# Reshaping a minibinder for a Thermoproteaceae nucleotidyltransferase domain

The surface covered by this binder is mostly one helix, with small hydrophobic side chains set among charged ones, plus neighboring strands and loops. It belongs to a polymerase beta nucleotidyltransferase domain-containing protein from Thermoproteaceae.

Target sequence: MSIRWFNLEPAERERVERILAQLLTSEEKVALAFIFGSFLGGGPFRYIDVAIWLAEEGDPVDAALYAEKLAARLTKAVGIPVDVAVINFGPGWLKHRALRGKPLVVKDEVAYAALWANVIDERLGLAHHGYTQE

Starting binder, 67 residues: QITEEEYEKLLDELRKIFKKIYNELEKELKEKYKKNGGPDFDEGEFAFEFYIVIKKVLFYLYYLFFR

The binder laid two helices against this surface. Each mutant was compared with the parent, meaning the best design up to that point. All structures and binding effects were computed from models, and none was measured.

## The target's P60 and its surroundings

The first mutant was A47W, in binder helix 2, where the alanine only grazed target P60 and F89. It was predicted to be tolerated, with no real gain. The tryptophan hydrogen-bonded to the backbone of target P60 and packed against P60, V86, F89 and G90. However, the binder shifted and lost salt bridges to target D59 and K69, which may have offset the new contacts. The parent was kept.

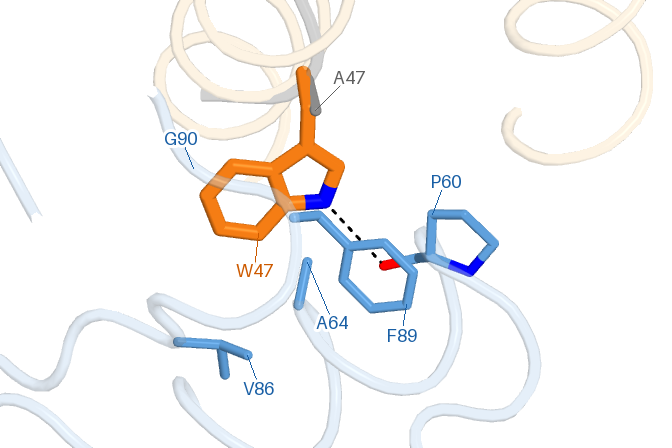
A47W near target P60, V86, F89 and G90, with the old binder overlaid on the new pose (old side chain gray, new one orange, target residues blue). Dashes in these pictures mark polar contacts in a single prediction; the text follows the consensus of the predictions, so the two can differ.

L11N+K19Q altered binder helix 1, where L11 rested on target L65, and K19 formed salt bridges with target D59 and D62 while touching V61. The pair was predicted to weaken binding severely, and no reliable pose emerged. Losing a hydrophobic contact, a positive charge or both could have been responsible.

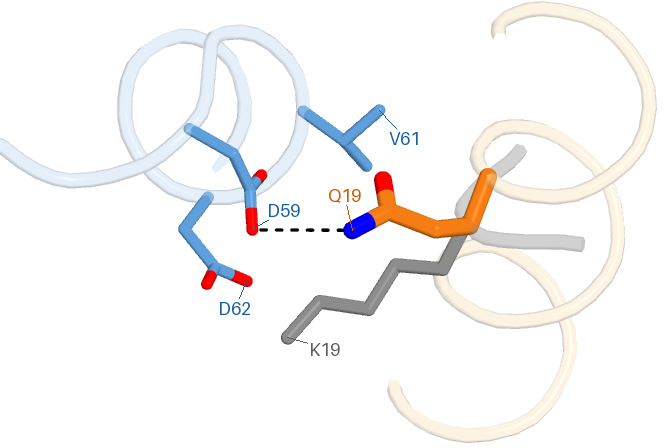
K19Q beside target D59, V61 and D62.

I54G removed a helix 2 side chain that lay against target V61 and A64. This mutant underperformed badly in silico and could not be placed with confidence. Glycine probably left a cavity, and its flexibility may also have destabilized the helix.

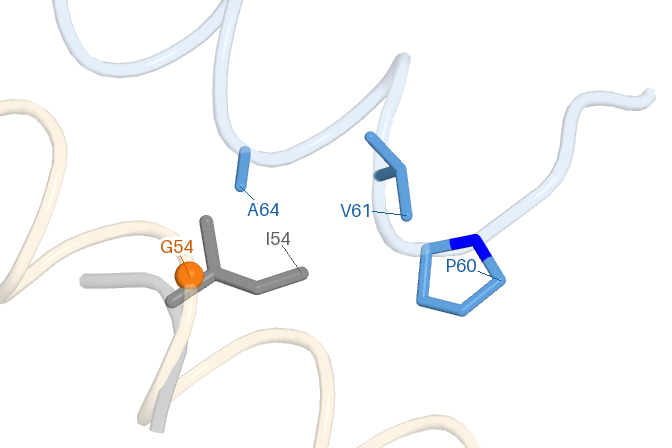
I54G with target P60, V61 and A64.

## The start of binder helix 1

Y7K replaced a tyrosine that had no consistent contact with the target. It was predicted to diminish binding. The lysine found no partner either, and binder L11 lost touch with target L65. Direct contacts do not explain the result, although the tyrosine may have helped organize the binder itself.

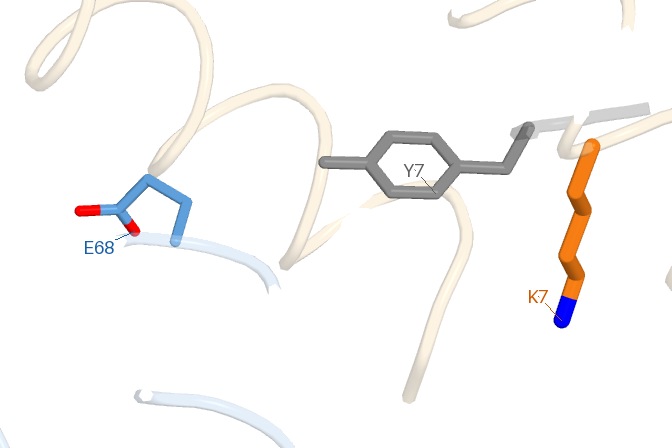
Y7K near target E68.

E4V changed another residue without a lasting target contact. This mutant outperformed the parent in silico and replaced it. The valine packed against target K76, binder Y7 gained a hydrogen bond to target E68, and binder E8 moved its salt bridge from target K69 to R73. A small hydrophobic group plausibly suited the carbon stretch of the K76 side chain and helped seat this end of the helix.

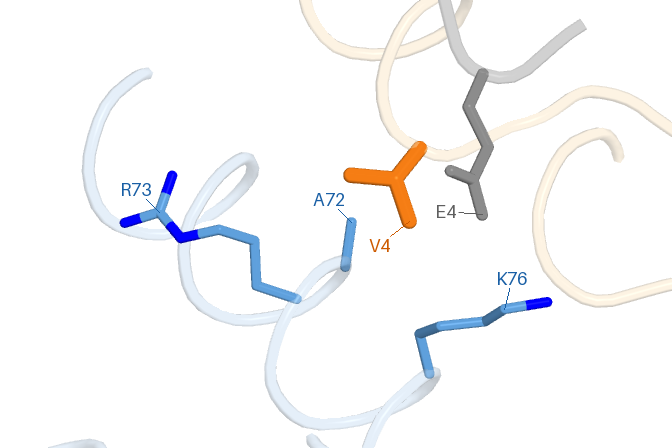
E4V near target A72, R73 and K76, with the old binder superimposed on the new pose.

In V4G+E8L+F65I, the outgoing valine touched target K76, the glutamate touched K69 and paired with R73, and the phenylalanine lay on A72 and T75. The combination was predicted to be damaging. Binder L8 still reached target K69 but could not form a salt bridge, while G4 and I65 held no regular contact. Any of these losses could have mattered.

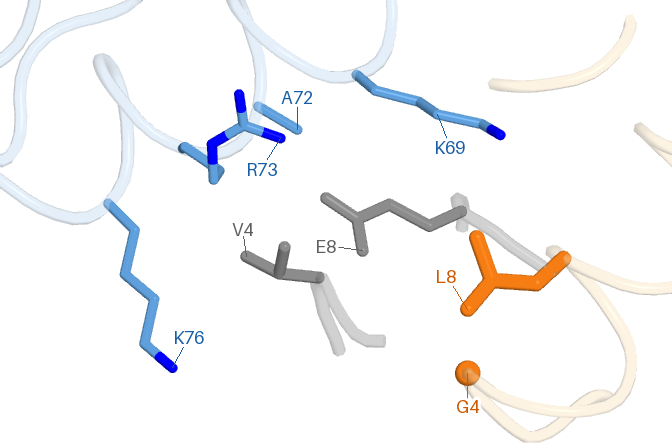
E8L and V4G facing target K69, A72, R73 and K76.

## The middle of the target helix

I54V+F59Q trimmed the isoleucine against target V61 and A64 and replaced a phenylalanine that had no stable contact. Together they were predicted to strengthen binding, and this mutant became the parent. Binder V54 kept the contact with target A64, while Q59 hydrogen-bonded to target E68 and D83. An amide seems a better neighbor for these acids than an aromatic ring, though the benefit cannot be assigned to either mutation alone.

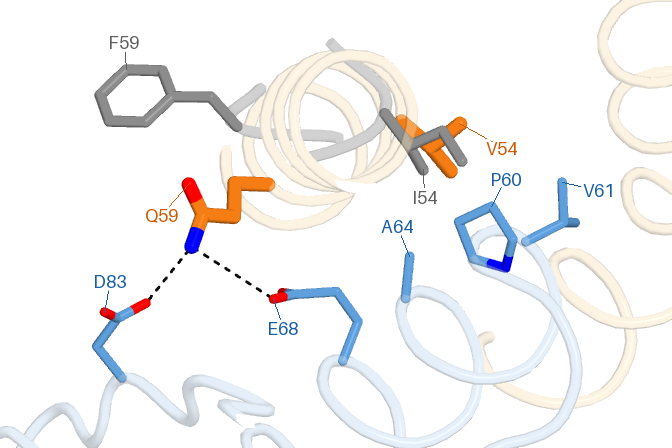
I54V and F59Q with target P60, V61, A64, E68 and D83.

V4A+F50M changed a valine now nestled against target A72, R73 and K76, and a phenylalanine on target V61. The mutant underperformed in silico. Binder M50 touched target P60 instead, A4 fell out of contact, and the salt bridge from binder E8 returned from target R73 to K69. Alanine may have been too short to hold the helix end, but the methionine could also have contributed.

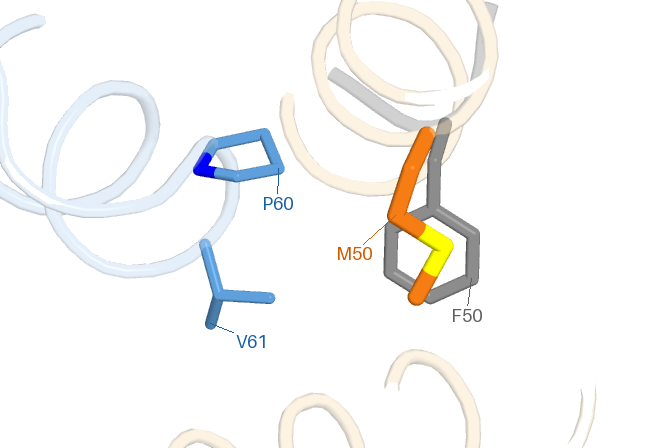
F50M next to target P60 and V61.

I2T+L11A+L58M involved a loop residue with no persistent contact, a leucine on target L65 and K69, and a leucine on target L65 and E68. The set was predicted to boost binding and was carried forward as the parent. Binder T2 brushed target K76, A11 retained K69, and M58 retained L65 and E68. Binder F18 and V54 also gained contact with target L65, suggesting that a smaller residue at 11 and a flexible one at 58 together allowed a better fit around it.

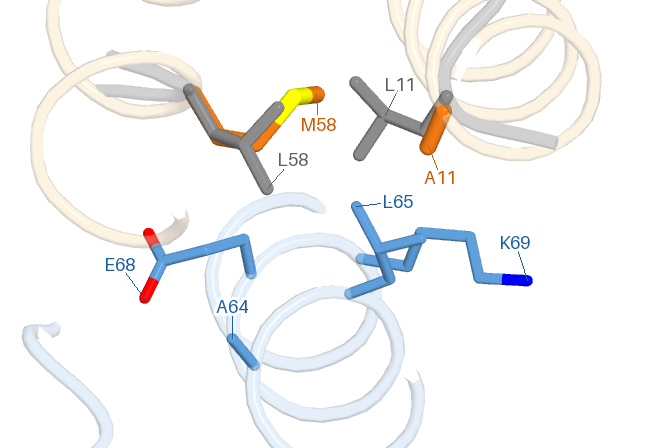
L58M and L11A around target A64, L65, E68 and K69.

Y7I+E8D+Y62F replaced two tyrosines resting on target A72 and the glutamate that packed against target K69 and paired with R73. It was predicted to diminish binding sharply. Binder I7 and D8 no longer engaged the target, and F62 touched E68 instead of A72. The shorter side chains at 7 and 8 probably lacked reach, since even a conserved negative charge did not preserve the salt bridge.

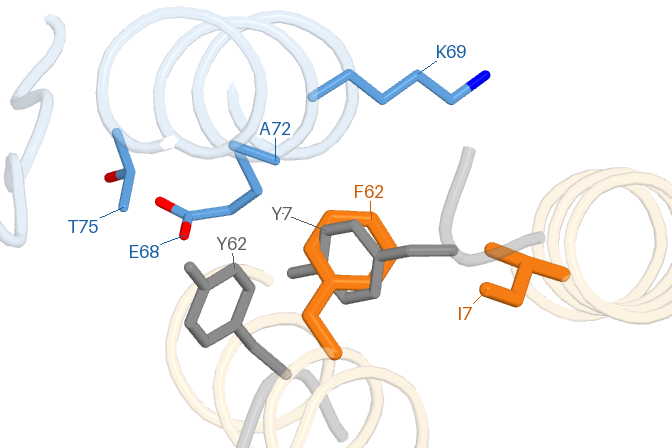
Y62F and Y7I near target E68, K69, A72 and T75.

## The target's strands and acidic patch

Y22V+Y51Q+K55V changed three well-connected binder residues. Y22 covered target P60 and V61. Y51 packed against target A63, A64 and V86 and hydrogen-bonded to the V86 backbone, while K55 paired with target E68 and D83 and bonded to the V84 backbone. The mutant was predicted to be highly damaging and yielded no trustworthy pose. Removing aromatic packing and a charged anchor together probably left too little to orient the binder.

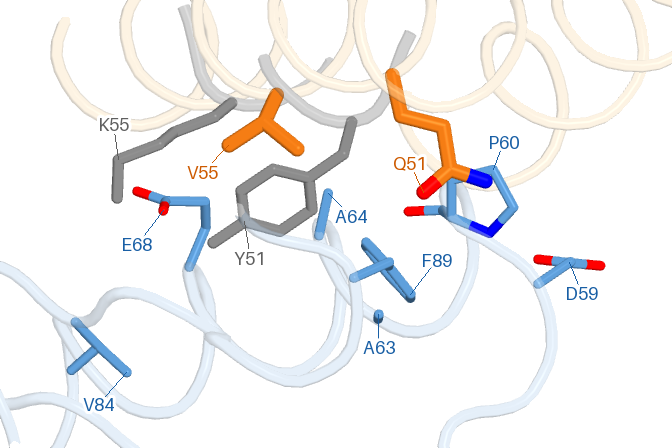
Y51Q and K55V, overlaid on the earlier design's pose, with target P60, A63, A64, E68, V84 and F89.

K19E reversed the charge of the lysine bridging target D59 and D62. This single mutation was predicted to weaken binding greatly. The glutamate still touched target V61 but sat close to both aspartates, and contacts at the start of binder helix 1 disappeared. Repulsion had likely replaced attraction, and the earlier mutant containing a neutral Q19 was also consistent with a need for positive charge here.

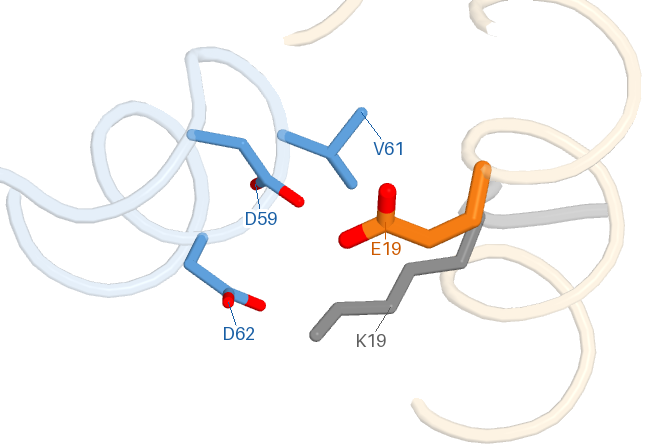
K19E beside target D59, V61 and D62.

## The binder's connecting loop

D40P altered a loop residue that did not regularly touch the target. It was predicted to be tolerated, performing much like the parent, which was retained. Proline also stayed clear of the target, so any stiffening of the loop apparently mattered little.

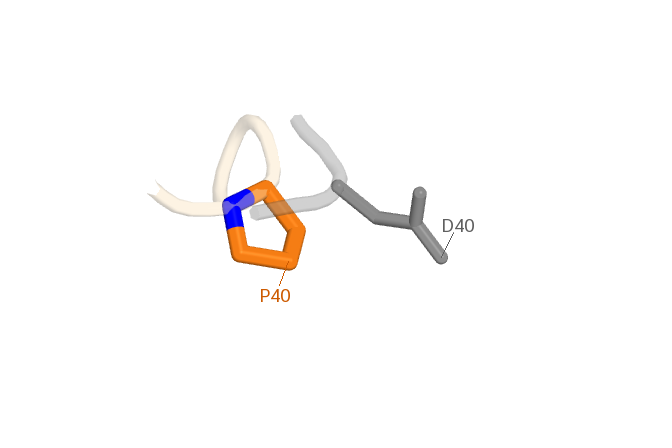
D40P, with no target residue close enough to be shown.

## Target V61, L65 and their neighbors

V54L enlarged the binder residue packed against target A64 and L65. The mutant underperformed in silico, even though leucine kept those contacts and added target V61. Contacts alone do not account for this. Given the glycine result, the site may prefer a compact, beta-branched side chain that fills the space without crowding it.

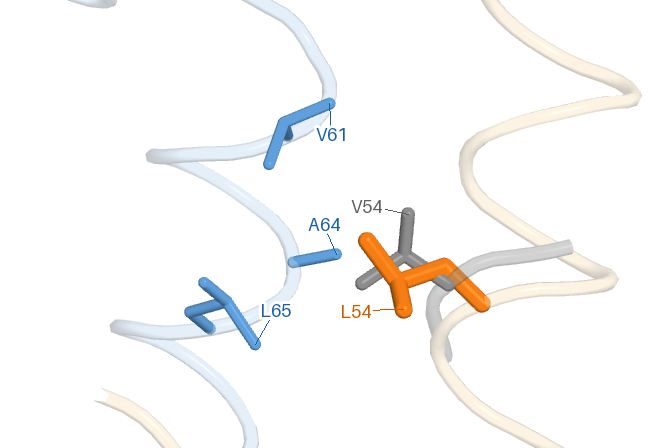
V54L against target V61, A64 and L65.

V4D+A11E+Y22L replaced the valine on target A72 and K76, the alanine on target K69, and the tyrosine on target P60 and V61. Predicted binding weakened drastically, and no dependable pose was found. The new acids might have been expected to complement the target's lysines, but any such benefit seems to have been outweighed by disturbed packing at one or more of these sites.

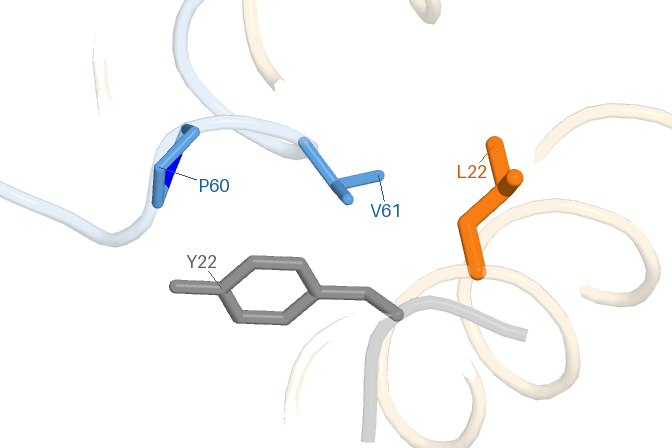
Y22L near target P60 and V61.

In R15I+F18L+Y22R, the outgoing arginine paired with target D62 and touched L65, the phenylalanine lay on V61 and L65, and the tyrosine covered P60 and V61. This mutant underperformed by a wide margin in silico. Binder I15 packed against target V61 and L65, L18 scarcely reached V61, and R22 formed a salt bridge with D59. That new pairing apparently could not repay the loss of the D62 bridge and the aromatic cover.

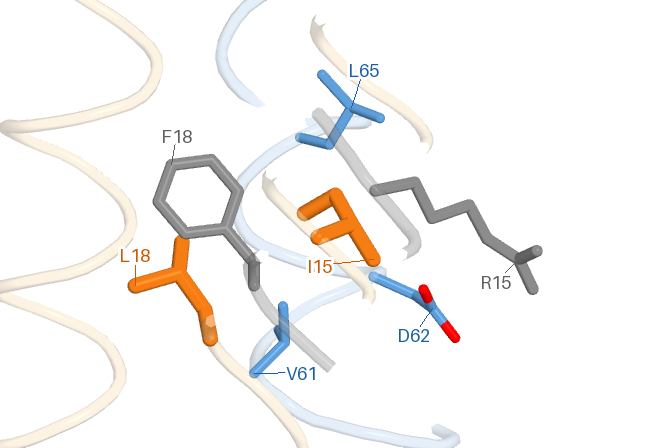
R15I and F18L with target V61, D62 and L65.

T2D+A11M+Y22F changed the threonine skimming target K76, the alanine on target K69, and again the tyrosine on target P60 and V61. It was predicted to be very damaging. Binder D2 made no lasting contact, F22 kept only target P60, and M11 added target L65. Binder V4 and Y7 lost their partners and E8 its salt bridge, so the bulkier methionine may have pushed that end away, though the other mutations cannot be excluded.

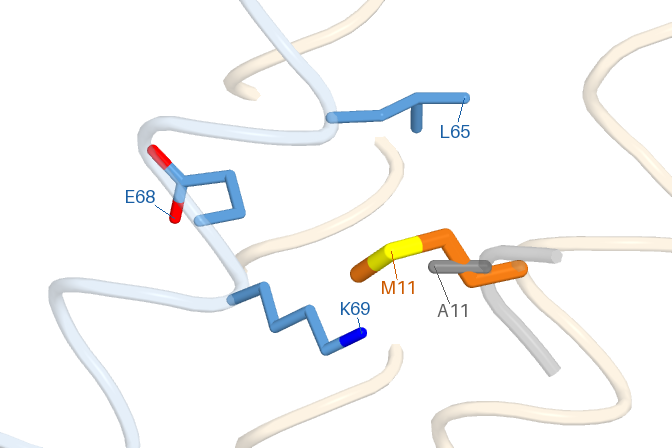
A11M near target L65, E68 and K69.

A11Y+Y51V+Y63F replaced the alanine on target K69, the tyrosine spanning target A63, A64 and V86, and a tyrosine touching target M1. The combination was predicted to diminish binding. Binder Y11 packed against target L65 and K69, F63 lost M1, and V51 touched P60 and A64 but lacked the hydrogen bond to the V86 backbone. Losing that bond and crowding position 11 were both plausible causes.

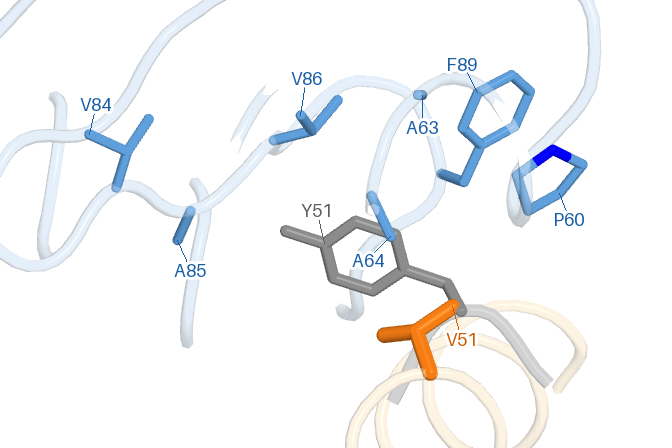
Y51V with target P60, A63, A64, V84, V86 and F89.

## The interface as a whole

The best design carried I2T+E4V+L11A+I54V+L58M+F59Q. It far outperformed the starting binder in silico, with a confidently modelled interface.

Final sequence: QTTVEEYEKLADELRKIFKKIYNELEKELKEKYKKNGGPDFDEGEFAFEFYIVVKKVMQYLYYLFFR

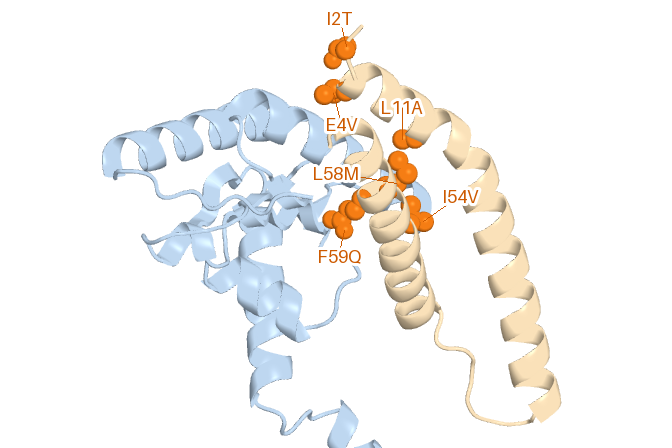
The final complex, with the target pale blue, the binder pale orange and side chains that differ from the start shown as orange spheres.

The predictions favor a binder that matches the charges along this surface: K19 and R15 toward the target's D59/D62 patch, K55 and polar Q59 toward its E68/D83 region, and E8 and D12 toward its R73 and K69. Between these, they favor compact binder residues, with valine at 4 and 54 and alanine at 11, alongside flexible M58. Aromatic binder residues complete the interface. F18, Y22 and F50 surround target V61, Y7 and Y62 cover target A72, and Y51 reaches the backbone of target V86. Binder F48 covers target F89 to L94, although it was never varied.

The clearest things to avoid, according to the predictions, are an acid at binder position 19, glycine or leucine at 54, and lysine at 7. Mutants that enlarged A11, shrank V4 or replaced Y22 or Y51 also fared poorly, but always with other mutations present, so those preferences are less certain.